Side-chain changes in a minibinder against a bacterial HxlR-type protein

The starting design is a 75-residue helical minibinder that rests its first and fourth helices against a bacterial HTH hxlR-type domain-containing protein. All structures and shifts in binding described here are computed from modelled interfaces, and none is measured.

Target sequence: MEQQIFEEKINRFNKEMPDYCPITYSMQIIGSKWKIPILWKLMLEDGQHYNHLKRMVGNITNTMLTKSLRELEDDKLLVRHDDGTVPPSVTYHLTDLGKELVYTMDGLFDWGQKIHKNR

Starting binder sequence: SARFERERPFLRMIARQWRFAAKEGSRDFRDAEIALRLLEPGDEEGVLAHLRRVLPNASSRVRPRIRNMLRILEQ

Backbone model:
Amino acid sequence: MEQQIFEEKINRFNKEMPDYCPITYSMQIIGSKWKIPILWKLMLEDGQHYNHLKRMVGNITNTMLTKSLRELEDDKLLVRHDDGTVPPSVTYHLTDLGKELVYTMDGLFDWGQKIHKNR
Amino acid sequence: SARFERERPFLRMIARQWRFAAKEGSRDFRDAEIALRLLEPGDEEGVLAHLRRVLPNASSRVRPRIRNMLRILEQ
Repeated sequence: MEQQIFEEKINRFNKEMPDYCPITYSMQIIGSKWKIPILWKLMLEDGQHYNHLKRMVGNITNTMLTKSLRELEDDKLLVRHDDGTVPPSVTYHLTDLGKELVYTMDGLFDWGQKIHKNR
Repeated sequence: SARFERERPFLRMIARQWRFAAKEGSRDFRDAEIALRLLEPGDEEGVLAHLRRVLPNASSRVRPRIRNMLRILEQ
């Protein structure tokens, strides 16, 4: 089978953007529209309930918030805490890994503030 | 303490967001500047005392940030 020629072309293309590139890899995890905004709001106020977080993020649908929260939990960037009450009291909290990620966003904040000022 | 030193960069980031949310010249802004100044040398007790003092009168815009800093420090 001639798969080797195709794979060699893919590998050559990837030399400029290898699978190992930490920036490219990071974007595959956090590159969706809502993940970083959600984590940022939890950095400002940790342990928020779903509806409060929805209001703080703003302009996000229930479908998208629910999806994004599940993905962030699967990424181990936040945890959902259910205190076991009836009715349930569920809050969302940054993990240590989530705090590490948000800390790197401090530079992005400075850049965004600079760009906003220059418009 | 060692835990304070580990958390200090994160606390500084929250305090910068507190300052950003505050109107320049306001009480909230000045209180954020004081917090940042205390965080620079790592004055743990000074930061804690300052946050406790300012929280009751902080505006609703910045209070959640101050409360989160206190939660981190008081664990």

On binder helix 1, Pro9, Phe10, Met13, Ile14, Gln17 and Phe20 cover a largely nonpolar target surface that includes Trp40, Met43, Leu44, Val102, Tyr103 and Phe109. Binder Glu7 pairs with target Lys99, and binder Arg16 with target Asp106 and Asp110. Helix 4 lies along the target from Met43 to Asp46. Each mutant is made from, and compared with, the best design so far, called the incumbent.

The first mutant, F10N, replaces a ring that lies against target Met43 and Lys99. Predicted affinity falls sharply, and no reliable bound arrangement emerges. A small polar amide is probably a poor substitute for the ring on this nonpolar patch.

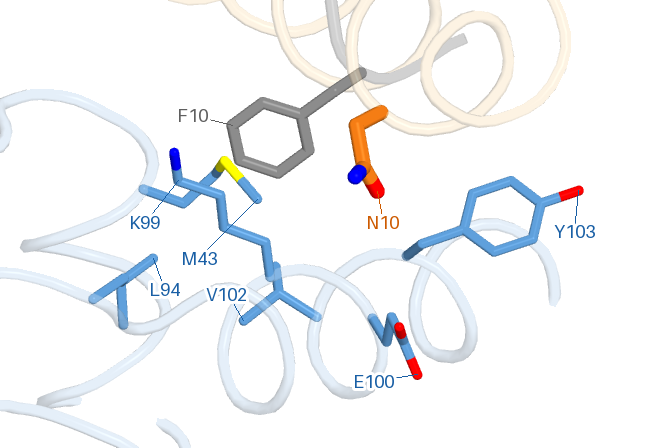
F10N near target Met43, Lys99 and Tyr103, with the old side chain in gray, the new one in orange and target residues in blue. In every panel, a dashed line is a polar contact in that particular model; some don't hold up in repeat predictions, and the text doesn't count them.

R53A removes a helix 3 arginine that has no lasting contact with the target. Predicted binding is essentially unchanged, and the incumbent stays. The alanine also sits clear of the target, which likely explains the indifference.

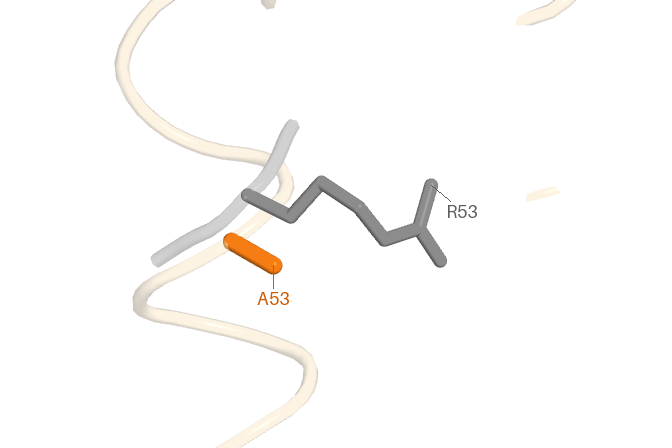
R53A, with no target residue near enough to be drawn.

Q17R alters a glutamine nestled among target Trp40, Met43, Leu44 and Phe109. The mutant is predicted to bind about as well as the incumbent and is not kept. Arginine retains those neighbors and adds salt bridges to target Asp106 and Asp110, while binder Glu7 comes near the like-charged target Asp96. The new bridges may add little because binder Arg16 already engages both aspartates.

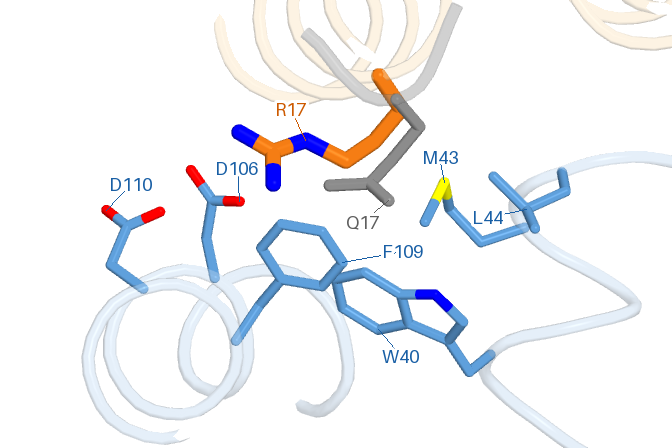
Q17R among target Trp40, Met43, Leu44, Asp106, Phe109 and Asp110.

In I14L+R27E+R65M+N68R, the outgoing Ile14 touches target Met43, Arg65 touches target Leu44, and Asn68 hydrogen-bonds to the target backbone at Met43; Arg27 has no steady partner. This is expected to be a much weaker binder. The complex cannot be modelled with confidence, so loss of the backbone hydrogen bond is only one possible cause.

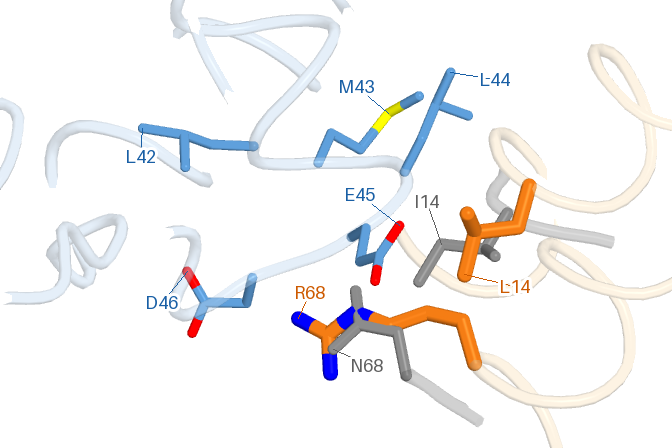
N68R and I14L beside the target stretch from Leu42 to Asp46.

F10N+R16A+N68V+R71K revisits Phe10 and Asn68, and also replaces Arg16, which bridges target Asp106 and Asp110, and Arg71, which pairs with target Asp46. Predicted affinity decreases greatly, leaving no dependable placement of the binder. F10N alone has a similar effect and could be sufficient, so little can be concluded about the other changes.

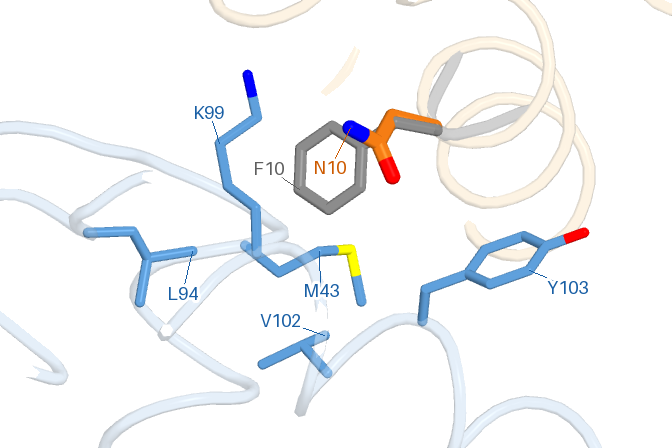
F10N, with the mutant overlaid on the incumbent's pose, near target Met43, Lys99 and Tyr103.

P9F+Q17L+R65Y+N68T changes the proline against target Tyr103, the glutamine beside target Trp40 and Phe109, and the helix 4 residues that meet target Leu44 and Met43. The combination is predicted to diminish binding severely. Its bound geometry is uncertain; the larger rings may crowd the interface, but no single change can be blamed.

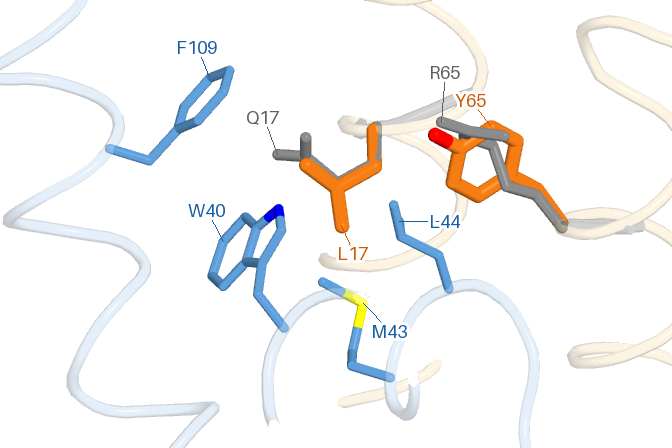
Q17L and R65Y, overlaid on the incumbent's pose, with target Trp40, Met43, Leu44 and Phe109.

P9V changes only the proline that rests on target Tyr103. The mutant is predicted to bind worse. Valine touches the same tyrosine, so the contacts do not explain the loss, although the proline ring may fit that surface more closely.

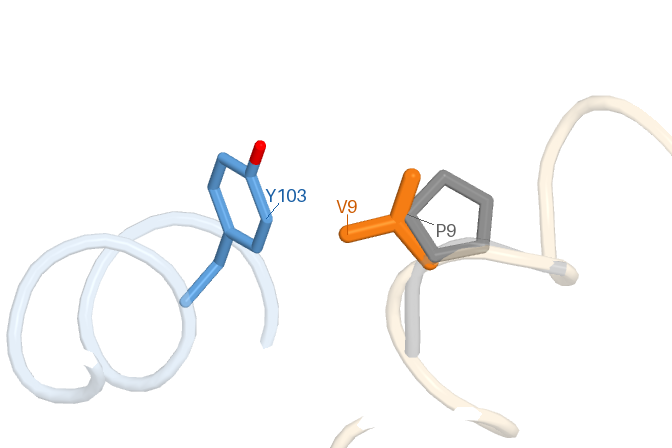
P9V next to target Tyr103.

I14R puts a long, charged side chain where isoleucine meets target Met43. Predicted affinity falls steeply, and the binder no longer has a well-defined position. A likely reason is the cost of burying a charge against the nonpolar target residues Met43 and Leu44.

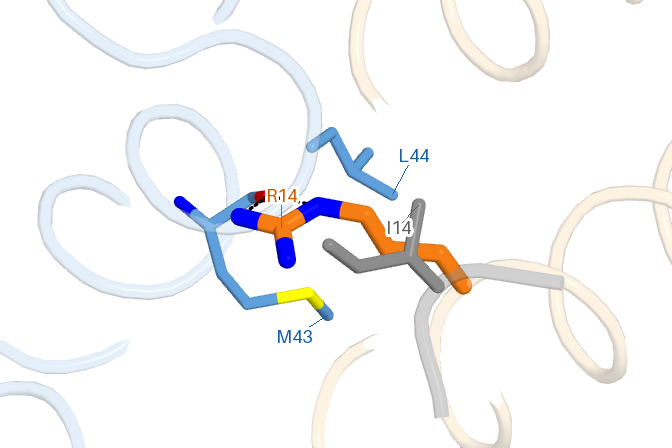
I14R next to target Met43 and Leu44.

R16K+I34E+R61Q+R65L replaces the arginine bridging target Asp106 and Asp110, the arginine lying on target Leu44, and two residues without steady target contacts, Ile34 and Arg61. Predicted affinity rises, and this mutant becomes the incumbent. Lys16 keeps both salt bridges and also leans on target Phe109, while Leu65 gives target Leu44 a fully nonpolar partner. Binder Phe10 gains target Leu94 and Val102, whereas Met13 loses target Met43 and Gln17 stops packing against target Trp40 and Phe109. Lys16 and Leu65 are plausible contributors, though this mutant cannot separate the four changes.

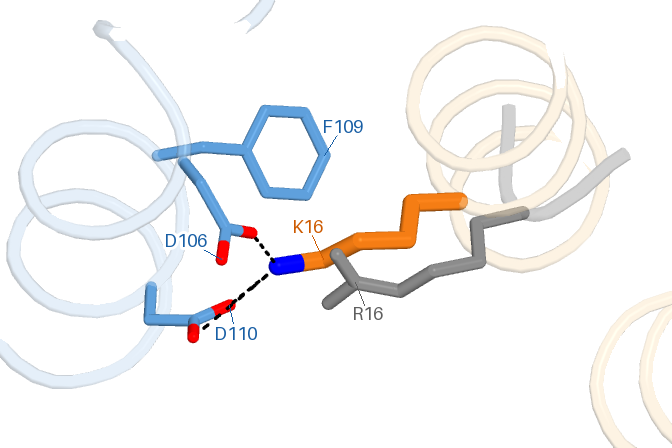
R16K with target Asp106, Phe109 and Asp110.

A2S+P9E+K16R+N68V alters the noncontacting Ala2, the proline on target Tyr103, the lysine at the target aspartate pair, and the asparagine bonded to the target backbone. The result is expected to be a far weaker binder, and it yields no trustworthy complex. A charge beside the tyrosine, the restored arginine and a valine side chain unable to hydrogen-bond could each contribute.

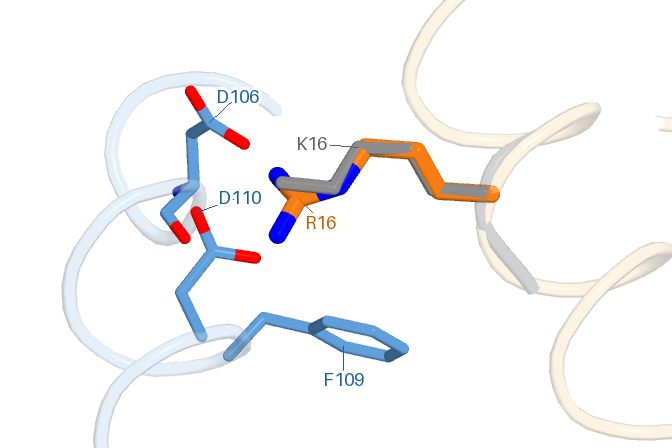
K16R, with the mutant overlaid on the incumbent's pose, near target Asp106, Phe109 and Asp110.

K16R alone restores arginine where lysine contacts target Asp106, Phe109 and Asp110. Predicted affinity decreases by a wide margin, so lysine matters in this background. Arginine reaches the same three residues, and the only contact lost is between binder Met13 and target Tyr103. The bulkier guanidinium group may nudge helix 1 out of its best fit, but the contacts hardly account for so large an effect.

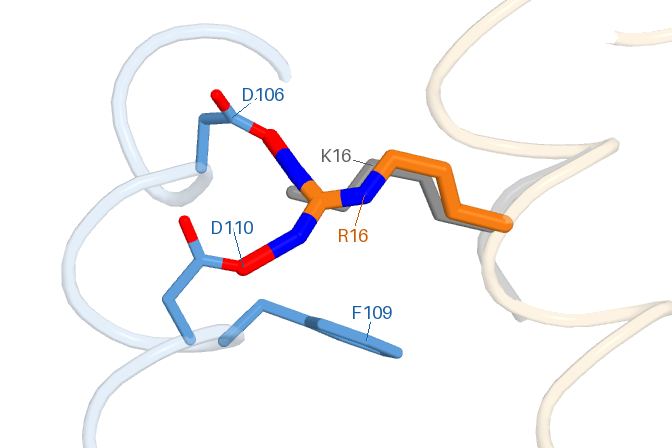
K16R with target Asp106, Phe109 and Asp110.

E7Y+F10W+F20M+R71H replaces the salt-bridge partners of target Lys99 and Asp46, together with two phenylalanines: Phe10, on target Met43, Leu94, Lys99 and Val102, and Phe20, on target Phe109 and Gln113. This set is predicted to diminish binding. Tyr7 only grazes target Lys99, His71 has no stable partner, Trp10 lies on target Lys99 and Tyr103, and Met20 keeps the old ring's neighbors. Losing the two salt bridges may outweigh gains such as a hydrogen bond from binder Asn68 to the target backbone at Leu44, though no change is isolated.

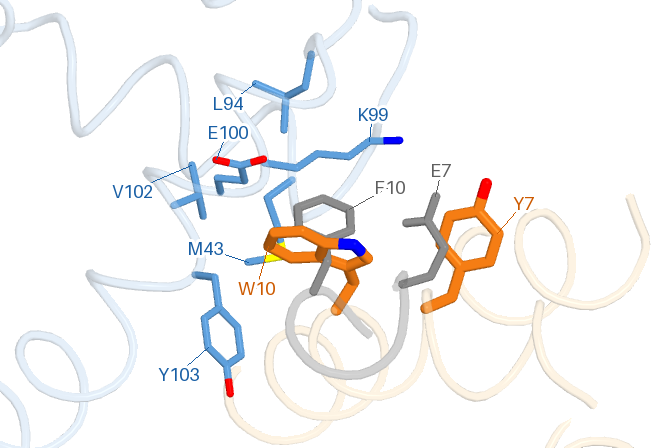
F10W and E7Y near target Met43, Leu94, Lys99, Val102 and Tyr103.

F20R exchanges the ring against target Phe109 and Gln113 for a cation. The mutant is expected to be a weaker binder. Arg20 still touches target Phe109 and forms salt bridges with target Asp106 and Asp110, but it leaves target Gln113, and binder Arg12 loses its own bridge to Asp106. The added charge may simply compete for aspartates that already have partners, at the expense of aromatic packing.

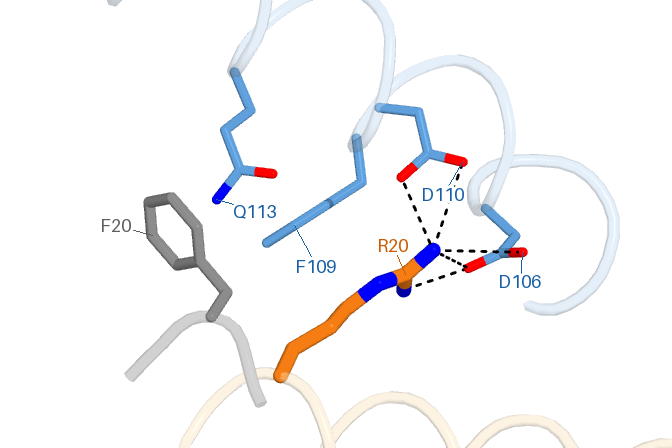
F20R with target Asp106, Phe109, Asp110 and Gln113.

A21D introduces an acid at a helix 1 alanine that makes no persistent target contact. Predicted affinity increases, and the change is carried forward. Asp21 does not engage the target either, but binder Met13, Ile14 and Pro64 gain contacts with target Met43, Leu44 and Glu45, respectively, and binder Glu7 is no longer close to target Asp96. Some packing against target Val102 and Phe109 is lost. The benefit is probably indirect, perhaps a small adjustment in how the helices sit.

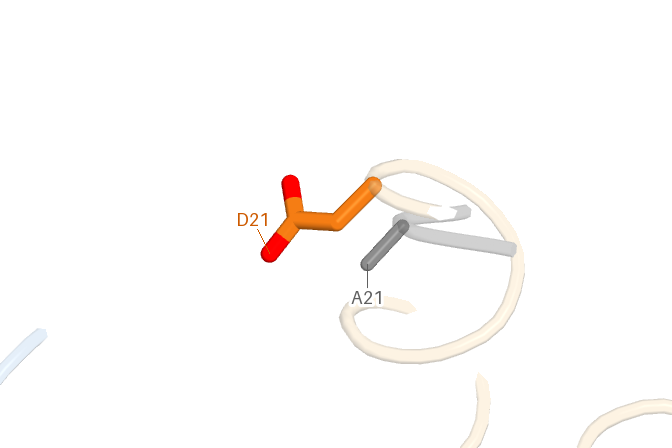
A21D, with no target residue near enough to be drawn.

M69Q substitutes a polar amide for a helix 4 methionine with no steady hold on the target. It is predicted to boost binding and joins the incumbent. Gln69 likewise stays off the target, and the only difference in contacts is that binder Phe10 leaves target Met43, which does not explain the gain.

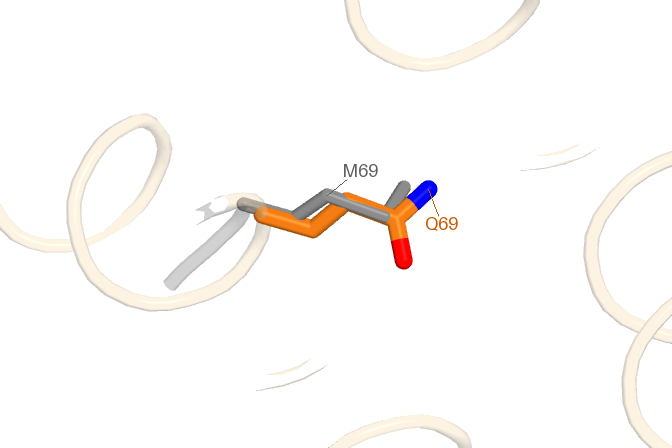
M69Q, with no target residue near enough to be drawn.

F10L replaces the ring that now rests on target Lys99 and Tyr103. Predicted affinity holds roughly level, and Phe10 is retained. Leucine touches target Met43 and Tyr103, while the bridge from binder Glu7 to target Lys99 disappears. Set beside F10N, this suggests that the position needs nonpolar bulk more than aromaticity.

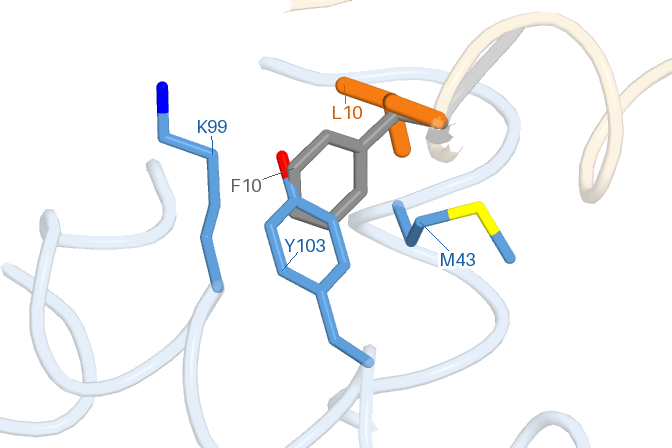
F10L with target Met43, Lys99 and Tyr103.

K16Y places an aromatic ring where lysine bridges target Asp106 and Asp110 and leans on target Phe109. The mutant is predicted to bind far worse, with no convincing docked structure. Tyrosine cannot form the salt bridges, and given that arginine also fares poorly, the site seems to require a side chain that is both positive and slender.

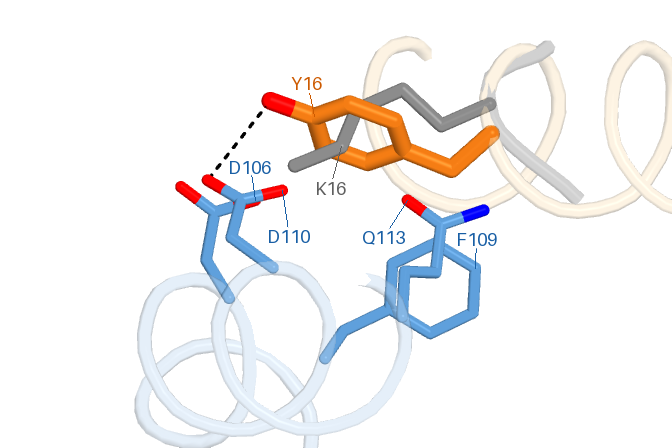
K16Y near target Asp106, Phe109, Asp110 and Gln113.

The best design overall carries R16K+A21D+I34E+R61Q+R65L+M69Q. It is predicted to bind far better than the starting design, and its interface is modelled with confidence.

Final binder sequence: SARFERERPFLRMIAKQWRFDAKEGSRDFRDAEEALRLLEPGDEEGVLAHLRRVLPNASSQVRPLIRNQLRILEQ

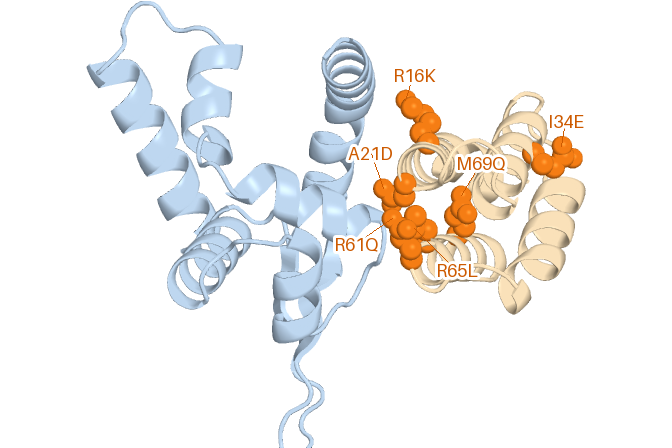
The whole final complex, with the target in pale blue, the binder in pale orange and side chains that differ from the start as orange spheres.

Against this target, the predictions favor a mostly nonpolar face on binder helix 1. Met13 sits at its center, among target Trp40, Met43, Val102 and Tyr103. Around it are proline at position 9, phenylalanine or leucine at 10, isoleucine at 14 against target Met43 and Leu44, and phenylalanine at 20 against target Phe109. Binder Gln17 hydrogen-bonds to target Trp40. Target Asp106 and Asp110 are best served by lysine at position 16, with binder Arg12 also reaching Asp106. On helix 4, the favored design places Leu65 on target Leu44 and bonds Asn68 to the target backbone, although neither position is tested alone.

The predictions disfavor a small polar residue at binder position 10, arginine at 14 or 20, valine at 9, and arginine or tyrosine in place of Lys16. Extra salt bridges to the aspartate pair from positions 17 or 20 bring no predicted gain, whereas polar residues just outside the contact surface, Asp21 and Gln69, do.